The target was NuoE, a subunit of bacterial NADH-quinone oxidoreductase, and the sequence used may cover only one domain of it.

Target sequence: MTIRDEVNNGYEDQISHGDLIPMLQQIQDRVGYLSPESIAEVAKNLKISENEVYGVATFYTQFRFNAPGRHTIKICLGTACHVKSGQKLLEALERELKIKTGETTSDGLFDLQRVACLGCCALAPVMQIDDQIYGRVTTARLKKILESYA

Starting nanobody (VHH) sequence: DVQLVESGGGLVQPGGSLRLSCAASGFTFSDYIMGWFRQAPGKEREFIGGINSIRDITYYAVSVKGRFTISRDNSKNTLYLQMNSLRPEDTAVYYCAAVDPYSVSGLFDFDYWGQGTLVTVSS

This is the structural model for those sequences.
């Protein structure tokens, strides 16, 4: 009877790793983040604890647990977008906004996301706020750009 | 070229301890989720635990939780697995793996793999 945990990964009434990530991704696409209510629903549907859902979800950095800000800042750190210049911009953003990737500012104005690629590597360091691309962003320009949003 | 090289495997008695290392090169180590997998003879490869790239949050399979500890040293580009209270069922080839967290398409679907190091737990 101890074999069940090693053998039962594919059974419908057991935990399936294949279902968990797609469910979380679908919720985040639809809702914008993994709300406590959404986490509870996933846990109930998969018949696993909320702690287990949170354990998986926090392990992957793509998932957000805070409601989206009024404006979304996207920054690329992938190899296609010159990782070093993107990293410096990310650090400046974190200092200015006092949040980490995946978080929302306390006033709800901005949230910060890392994305795989913005398609604008020639403009690095680059970020996108909502639909607007900002290229070659210096520290001084960063503060001015952020102040222009309400 | 991405390279992951495990070391520290060997023969150990039940109840013993062993520490594995994984030296990484060819990518920005601090940006990647790192994980340990194992494959026992005749069994499928099993995810046993990992450590993420932000805040070093760890995740462990139930079979090893409380006995194994994963850590990383970003200054040395090295992932570690401390294995305590080893049991004969821990006998396997242990693999280091890496994935960019923003390119993940499936649970524990890692892009880069080491060649593995053999751990044998036997009296």
């Amino acid at each position: 009877m101890t074999i069940r945990d090693e053998v039962n990964n594919g059974y419908e009434d057991q935990i399936s790793h294949g279902d968990l990530i797609p469910m979380l991704q679908q919720i985040q696409d639809r809702v914008g983040y993994l709300s406590p209510e959404s986490i509870a629903e996933v846990a109930k549907n998969l018949k696993i604890s909320e702690n287990e859902v949170y354990g998986v979800a926090t392990f992957y950095t793509q998932f957000r647990f805070n409601a989206p800000g009024r404006h979304t800042i996207k920054i690329c750190l992938g190899t296609a977008c010159h990782v070093k210049s993107g990293q410096k911009l990310l650090e400046a953003l974190e200092r200015e906004l006092k949040i980490k990737t995946g978080e929302t500012t306390s006033d709800g104005l901005f949230d910060l996301q890392r994305v795989a690629c913005l398609g604008c590597c020639a403009l690095a360091p680059v970020m996108q706020i909502d639909d607007q691309i900002y290229g070659r962003v210096t520290t001084a320009r960063l503060k001015k750009i952020l102040e222009s949003y309400a | 070229d991405v390279q992951l090289v495990e070391s520290g495997g060997g023969l150990v008695q039940p109840g013993g301890s062993l520490r594995l290392s994984c030296a990484a090169s060819g990518f920005t180590f601090s940006d990647y989720i790192m994980g340990w997998f194992r494959q026992a003879p005749g069994k499928e490869r099993e995810f046993i635990g990992g450590i993420n790239s932000i805040r070093d949050i760890t995740y462990y399979a139930v079979s090893v939780k409380g006995r194994f500890t994963i850590s990383r040293d970003n200054s040395k580009n090295t992932l570690y697995l401390q294995m305590n209270s080893l049991r004969p069922e821990d006998t396997a080839v242990y693999y280091c793996a890496a994935v960019d967290p923003y390119s993940v398409s499936g649970l524990f679907d890692f892009d880069y793999w080491g060649q593995g190091t053999l751990v044998t737990v036997s009296s």

The site on the target included a helix bearing Glu52, Gly55, Val56, Thr58 and Phe59, and the following loop, Tyr60 to Gln62. Around these lay helical residues such as Ile21 and Gln25, and the segment from Arg114 to Ala116.

All structures and outcomes here came from computation, and none was measured. Numbering is sequential along each chain and follows no antibody scheme. Each step mutated the best binder so far, called the reference.

## Step 1: Asn52Val

Asn52 in the binder's CDR2 became valine. The starting design could not be placed reliably on the target, so its contacts were unknown. For the Asn52Val variant, predicted binding deteriorated. It could not be placed either, leaving the loss unexplained, and the mutation was dropped.

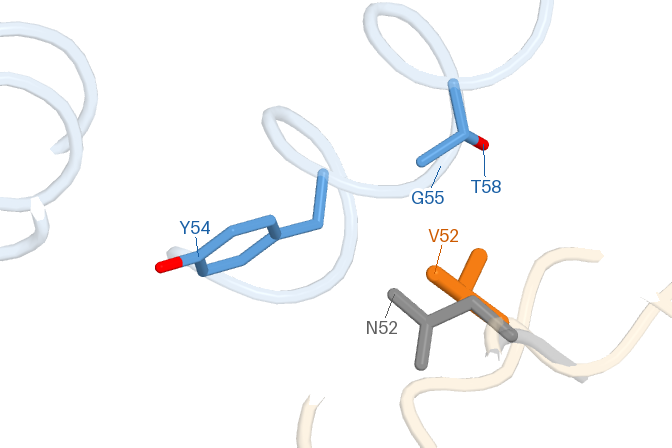
Asn52Val, with the old binder laid onto the new pose, shows the old side chain in gray, the new in orange, and target Tyr54, Gly55 and Thr58 in blue. These views use one predicted model apiece and draw its polar contacts as dashes; some don't hold up in repeat predictions, and the text doesn't count them.

## Step 2: Val104Lys

Val104 in CDR3, also without known partners, became a positively charged lysine. Compared with the reference, Val104Lys produced looser predicted binding. No dependable binding mode emerged to explain why, and the starting design stayed.

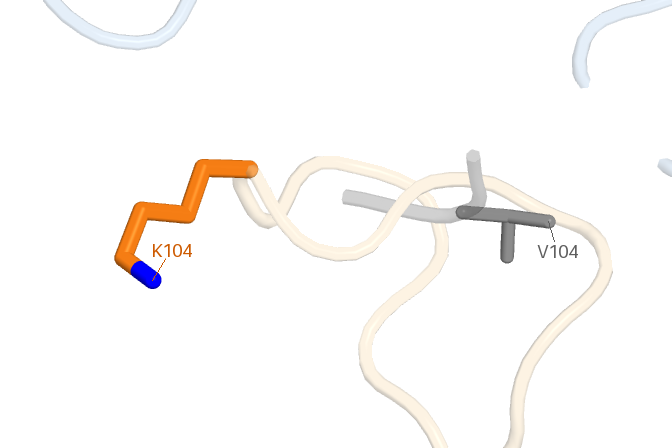
Val104Lys, with the old binder laid onto the new pose and no target residue near enough to draw.

## Step 3: Tyr59Thr

Tyr59 in CDR2, its contacts likewise unknown, became the smaller threonine. In this variant, predicted recognition of the target was poorer than in the reference. The complex remained too uncertain to offer a reason, and tyrosine was retained.

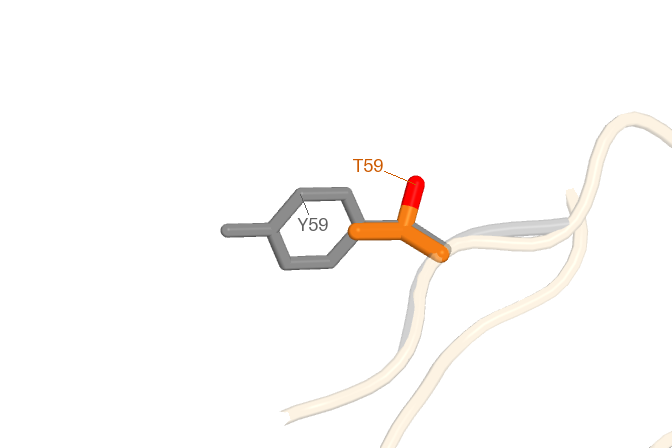
Tyr59Thr, with the old binder superimposed on the new pose and no target residue within drawing range.

## Step 4: Asp31Ile, Val99Met, Val104Lys and Phe108Trp

Asp31Ile in CDR1 came with Val99Met, Val104Lys and Phe108Trp in CDR3, all at positions without assignable contacts. Predicted binding improved, and this variant became the reference.

The binder now had a defined position. Its Trp108 lay against target Val56, Phe59 and Tyr60, with a backbone hydrogen bond to Tyr60, a residue that binder Met99 also met. Binder Ile31 grazed target Leu77, Thr79 and Val83, and binder Lys104 just reached target Gln25. Larger nonpolar side chains plausibly covered the aromatic patch better, but no single mutation can be credited. Val104Lys had been unfavorable alone, so it either behaved differently here or was outweighed.

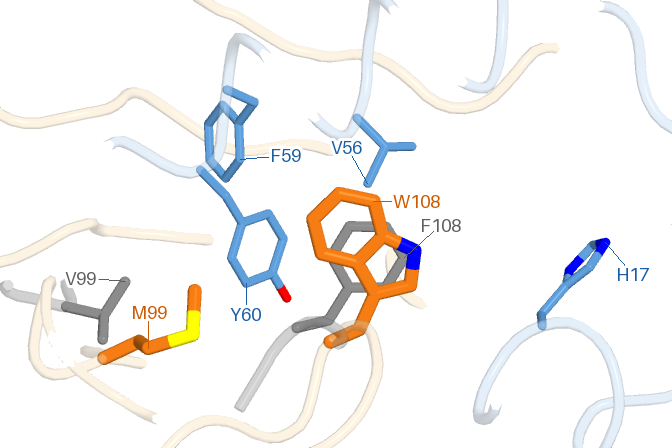
Phe108Trp and Val99Met beside target His17, Val56, Phe59 and Tyr60.

## Step 5: Asn52Ser and Leu107His

Asn52Ser shortened a residue that hydrogen-bonded to the target's Phe59 backbone and rested against Phe59 and Thr61. Leu107His, in CDR3, replaced a leucine lying among target His17, Leu20, Ile21 and Val56. The pair produced far looser predicted binding and was discarded. No reliable complex remained. Serine may have fallen short of the backbone, or histidine may have been too polar for its surroundings.

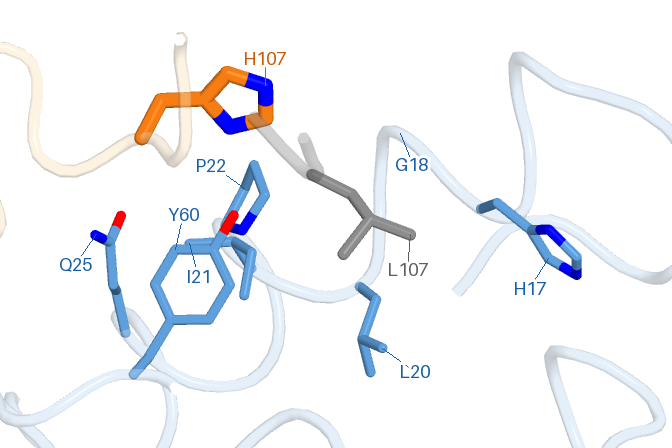
Leu107His, laid onto the earlier pose, near target His17, Leu20, Ile21 and Tyr60.

## Step 6: Leu107Thr

Leu107Thr changed only the leucine that met target His17, Leu20, Ile21 and Val56. Modelled recognition was poorer than in the reference, which was kept. The variant's placement was uncertain, but the result suggested that this largely hydrophobic surface preferred leucine to a shorter, more polar side chain.

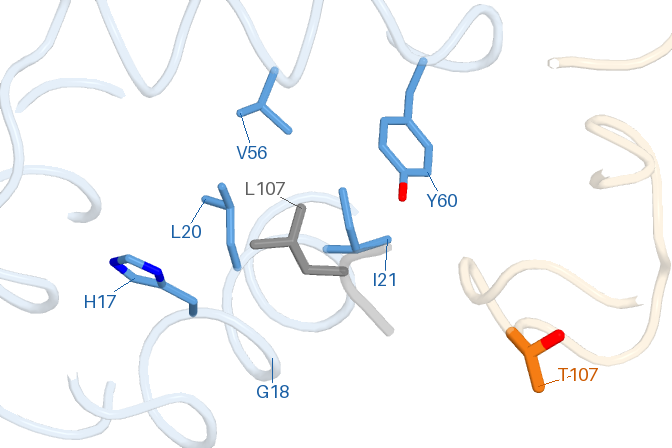
Leu107Thr, laid onto the earlier pose, near target His17, Leu20, Ile21 and Val56.

## Step 7: Tyr59Trp and Ser105Thr

Tyr59Trp enlarged a ring lying on target Gly55, Val56 and Phe59, while Ser105Thr altered a CDR3 residue that brushed target Ile21. Predicted binding deteriorated sharply, and neither mutation was kept. The binder lost its defined position. Tryptophan may have been too bulky against the helix, although the threonine could also have contributed.

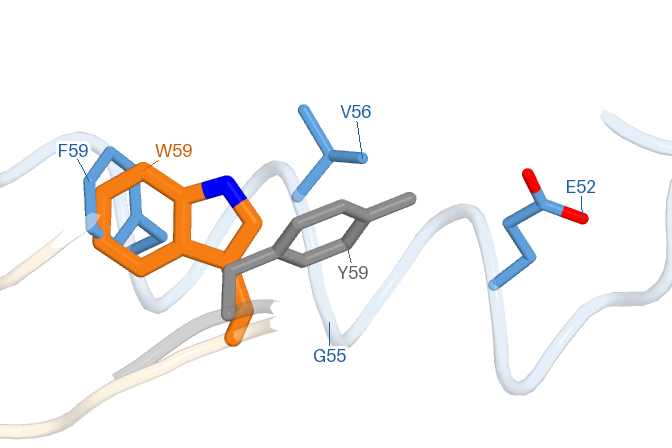
Tyr59Trp, laid onto the earlier pose, with target Glu52, Gly55, Val56 and Phe59.

## Step 8: Ile51Pro and Ile54Leu

In CDR2, Ile51Pro replaced a residue in marginal contact with target Phe59, and Ile54Leu reshaped one set against target Thr61 and Arg114. Together they produced much looser computed binding, so the reference stood. No trustworthy contacts could be read. Proline restricts the backbone and removes its amide hydrogen, so it may have distorted CDR2, but its effect was not isolated.

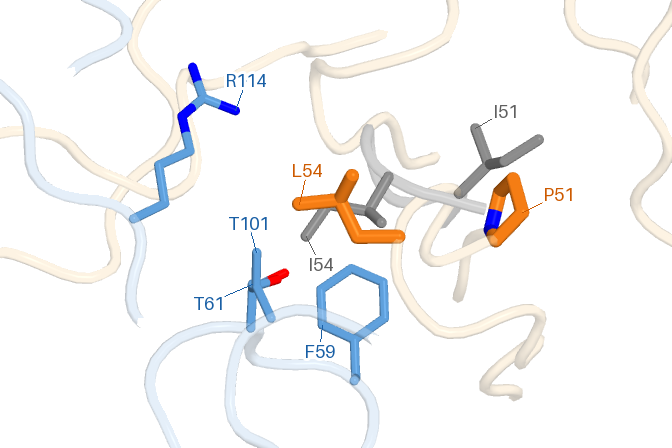
Ile54Leu and Ile51Pro with target Phe59, Thr61, Thr101 and Arg114.

## Step 9: Ile33Phe, Tyr59Val, Pro101Gln and Tyr102Met

Ile33Phe in CDR1 and Tyr59Val in CDR2 both changed residues bearing on target Phe59. In CDR3, Pro101Gln replaced a proline that skimmed target Thr61 and Gln62. Tyr102Met removed a tyrosine that contacted target Val115 and Ala116 and hydrogen-bonded to the Val115 backbone. Predicted recognition was far poorer, and the set was dropped. The variant could not be placed with confidence. Losing the tyrosines was one possible cause among several.

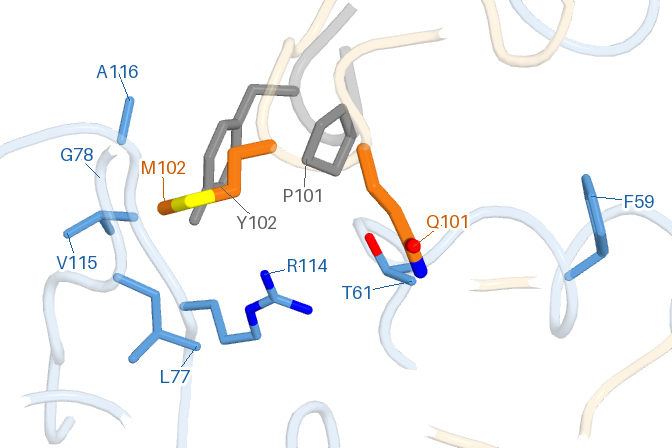
Tyr102Met and Pro101Gln, laid onto the earlier pose, near target Thr61, Arg114, Val115 and Ala116.

## Step 10: Tyr59Asp

Tyr59Asp put a short, acidic side chain where the ring had covered target Gly55, Val56 and Phe59. Predicted binding deteriorated greatly, and tyrosine stayed. No clear binding mode survived. Repulsion from target Glu52 was possible, but variants carrying threonine, valine or tryptophan had also lost, suggesting a broader preference for tyrosine's size and shape.

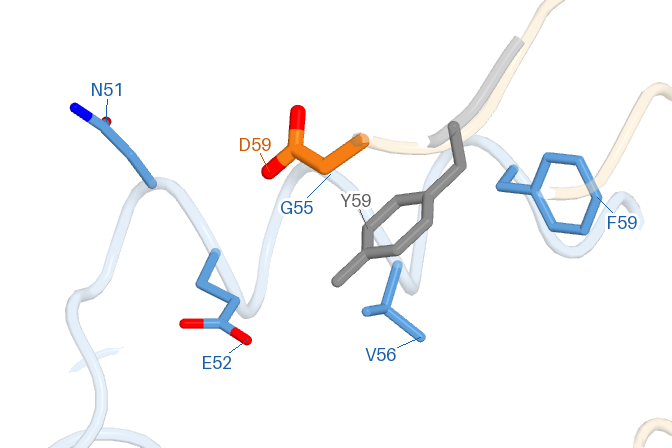
Tyr59Asp, laid onto the earlier pose, with target Glu52, Gly55, Val56 and Phe59.

## Step 11: Tyr32Phe and Ile57Phe

Tyr32Phe changed a CDR1 residue with no consistent target contact, and Ile57Phe a CDR2 residue that only grazed target Thr58 and Phe59. The pair produced tighter predicted binding and entered the reference.

Binder Phe57 now lay against target Gly55, Thr58 and Phe59, while binder Phe32 still had no regular partner. Elsewhere, the binder's Phe47 and Phe110 gained contact with target Phe59, and its Gly106 backbone hydrogen-bonded to target Tyr60. The broad ring at position 57 probably covered the helix better, though an indirect effect of Tyr32Phe could not be excluded.

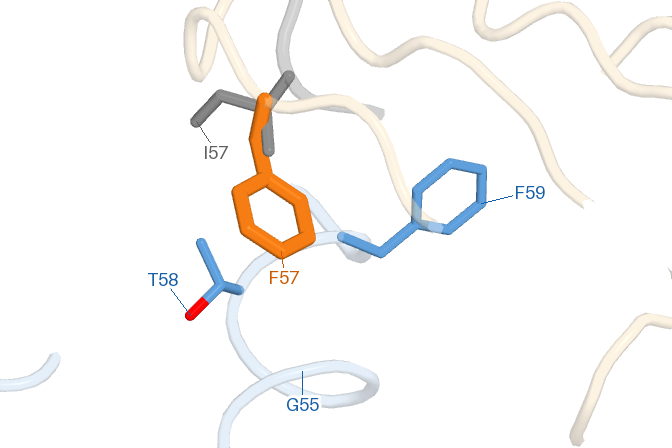
Ile57Phe beside target Gly55, Thr58 and Phe59.

## Step 12: Pro101Asp

Pro101 in CDR3, then in light contact with target Thr61, became aspartate. Predicted recognition improved over the reference, and the mutation was carried forward.

Asp101 sat against target Tyr60 and Thr61 and hydrogen-bonded to the Thr61 side chain and the backbones of Thr61 and Gln62. Its own backbone also bonded to target Gln62. Binder Asp100 gained a salt bridge to target Arg114, binder Lys104 a backbone hydrogen bond to target Gln62, and binder Ile54 a contact with target Lys100, while binder Phe110 left target Phe59. Aspartate likely suited this polar loop because it offered both a carboxylate and a backbone amide hydrogen, which proline lacks.

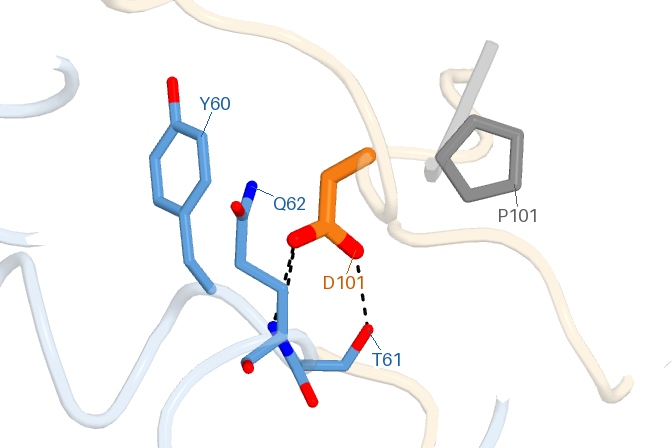
Pro101Asp beside target Tyr60, Thr61 and Gln62.

## Step 13: Gly50Phe and Asn52Tyr

Gly50Phe and Asn52Tyr brought large rings into CDR2. The glycine had just reached target Phe59, while the asparagine hydrogen-bonded to the target backbone at Thr58 and Phe59 and contacted Thr61. Computed binding deteriorated severely, and both were rejected. With no dependable complex to inspect, crowding and lost hydrogen bonds were plausible explanations.

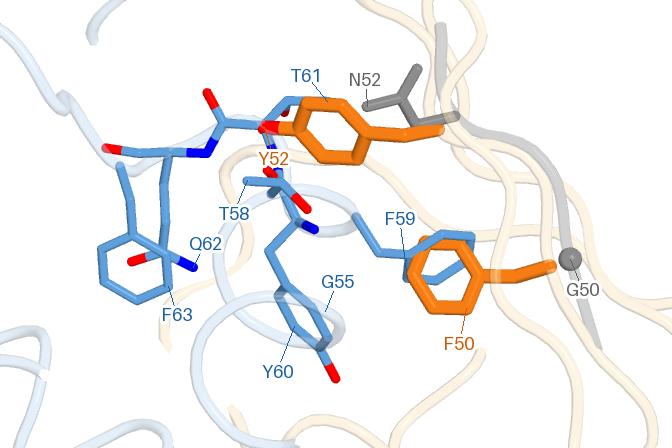
Asn52Tyr and Gly50Phe, laid onto the earlier pose, near target Thr58, Phe59, Tyr60 and Thr61.

## Step 14: Trp108Phe

Trp108Phe restored the original CDR3 residue where tryptophan met target Val56, Phe59 and Tyr60. It produced roughly equivalent predicted binding, and the reference kept tryptophan. Phenylalanine lost target Val56 but held both aromatic contacts and the backbone hydrogen bond to Tyr60. The larger ring therefore seemed dispensable in this background.

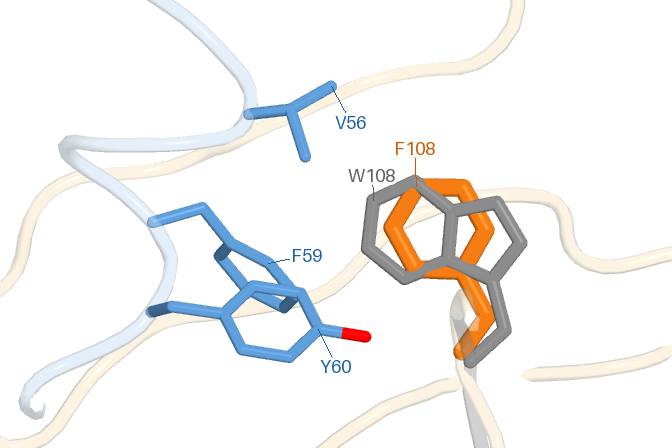
Trp108Phe beside target Val56, Phe59 and Tyr60.

## Step 15: Asp101Val and Leu107Ser

Asp101Val removed the carboxylate bonded to target Thr61 and Gln62, and Leu107Ser shortened the residue resting on target Ile21. Predicted recognition was far poorer, leaving the reference unchanged. The variant had no reliable placement. Losing both polar bonds and hydrophobic contact fitted the earlier single mutations at these positions, although their shares could not be separated.

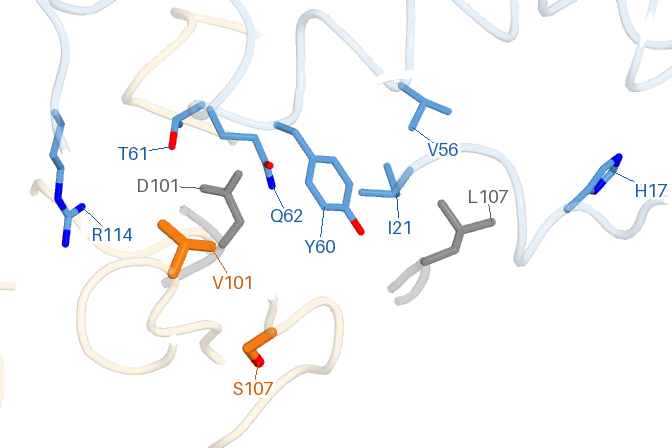
Asp101Val and Leu107Ser, laid onto the earlier pose, near target Ile21, Tyr60, Thr61 and Gln62.

The best design came from step 12 and carried Asp31Ile, Tyr32Phe, Ile57Phe, Val99Met, Pro101Asp, Val104Lys and Phe108Trp. Its predicted binding was far better than that of the starting design, and its interface was modelled with moderate confidence.

Final sequence: DVQLVESGGGLVQPGGSLRLSCAASGFTFSIFIMGWFRQAPGKEREFIGGINSIRDFTYYAVSVKGRFTISRDNSKNTLYLQMNSLRPEDTAVYYCAAMDDYSKSGLWDFDYWGQGTLVTVSS

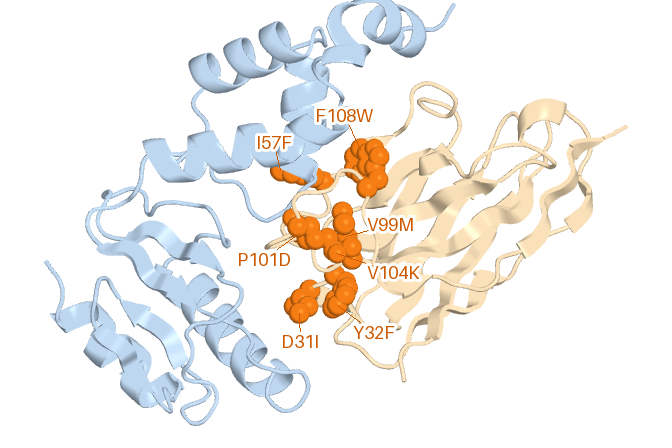
The whole final complex, with the target in pale blue, the binder in pale orange and side chains that differ from the start as orange spheres.

Overall, the predictions favored nonpolar and aromatic cover around target Phe59 and Tyr60, supplied by binder Ile33, framework Phe47, Phe57, Tyr59, Met99 and either tryptophan or phenylalanine at 108. Binder Leu107 extended this cover to target Ile21, and binder Tyr59 also hydrogen-bonded to target Glu52.

They also favored short polar side chains that reached the target backbone: binder Asn52 and especially Asp101, the only mutation to bring a gain alone. At the edge, binder Tyr102 lay along target Arg114 to Ala116, and binder Asp100 and Arg55 formed salt bridges with target Arg114 and Glu103, respectively, though none of these was tested individually.

The predictions argued against replacing binder Asn52 or Tyr59 and against polar residues at 107. Proline at 51 and a bulky residue at 50 also looked best avoided, although that evidence came only from combined mutations.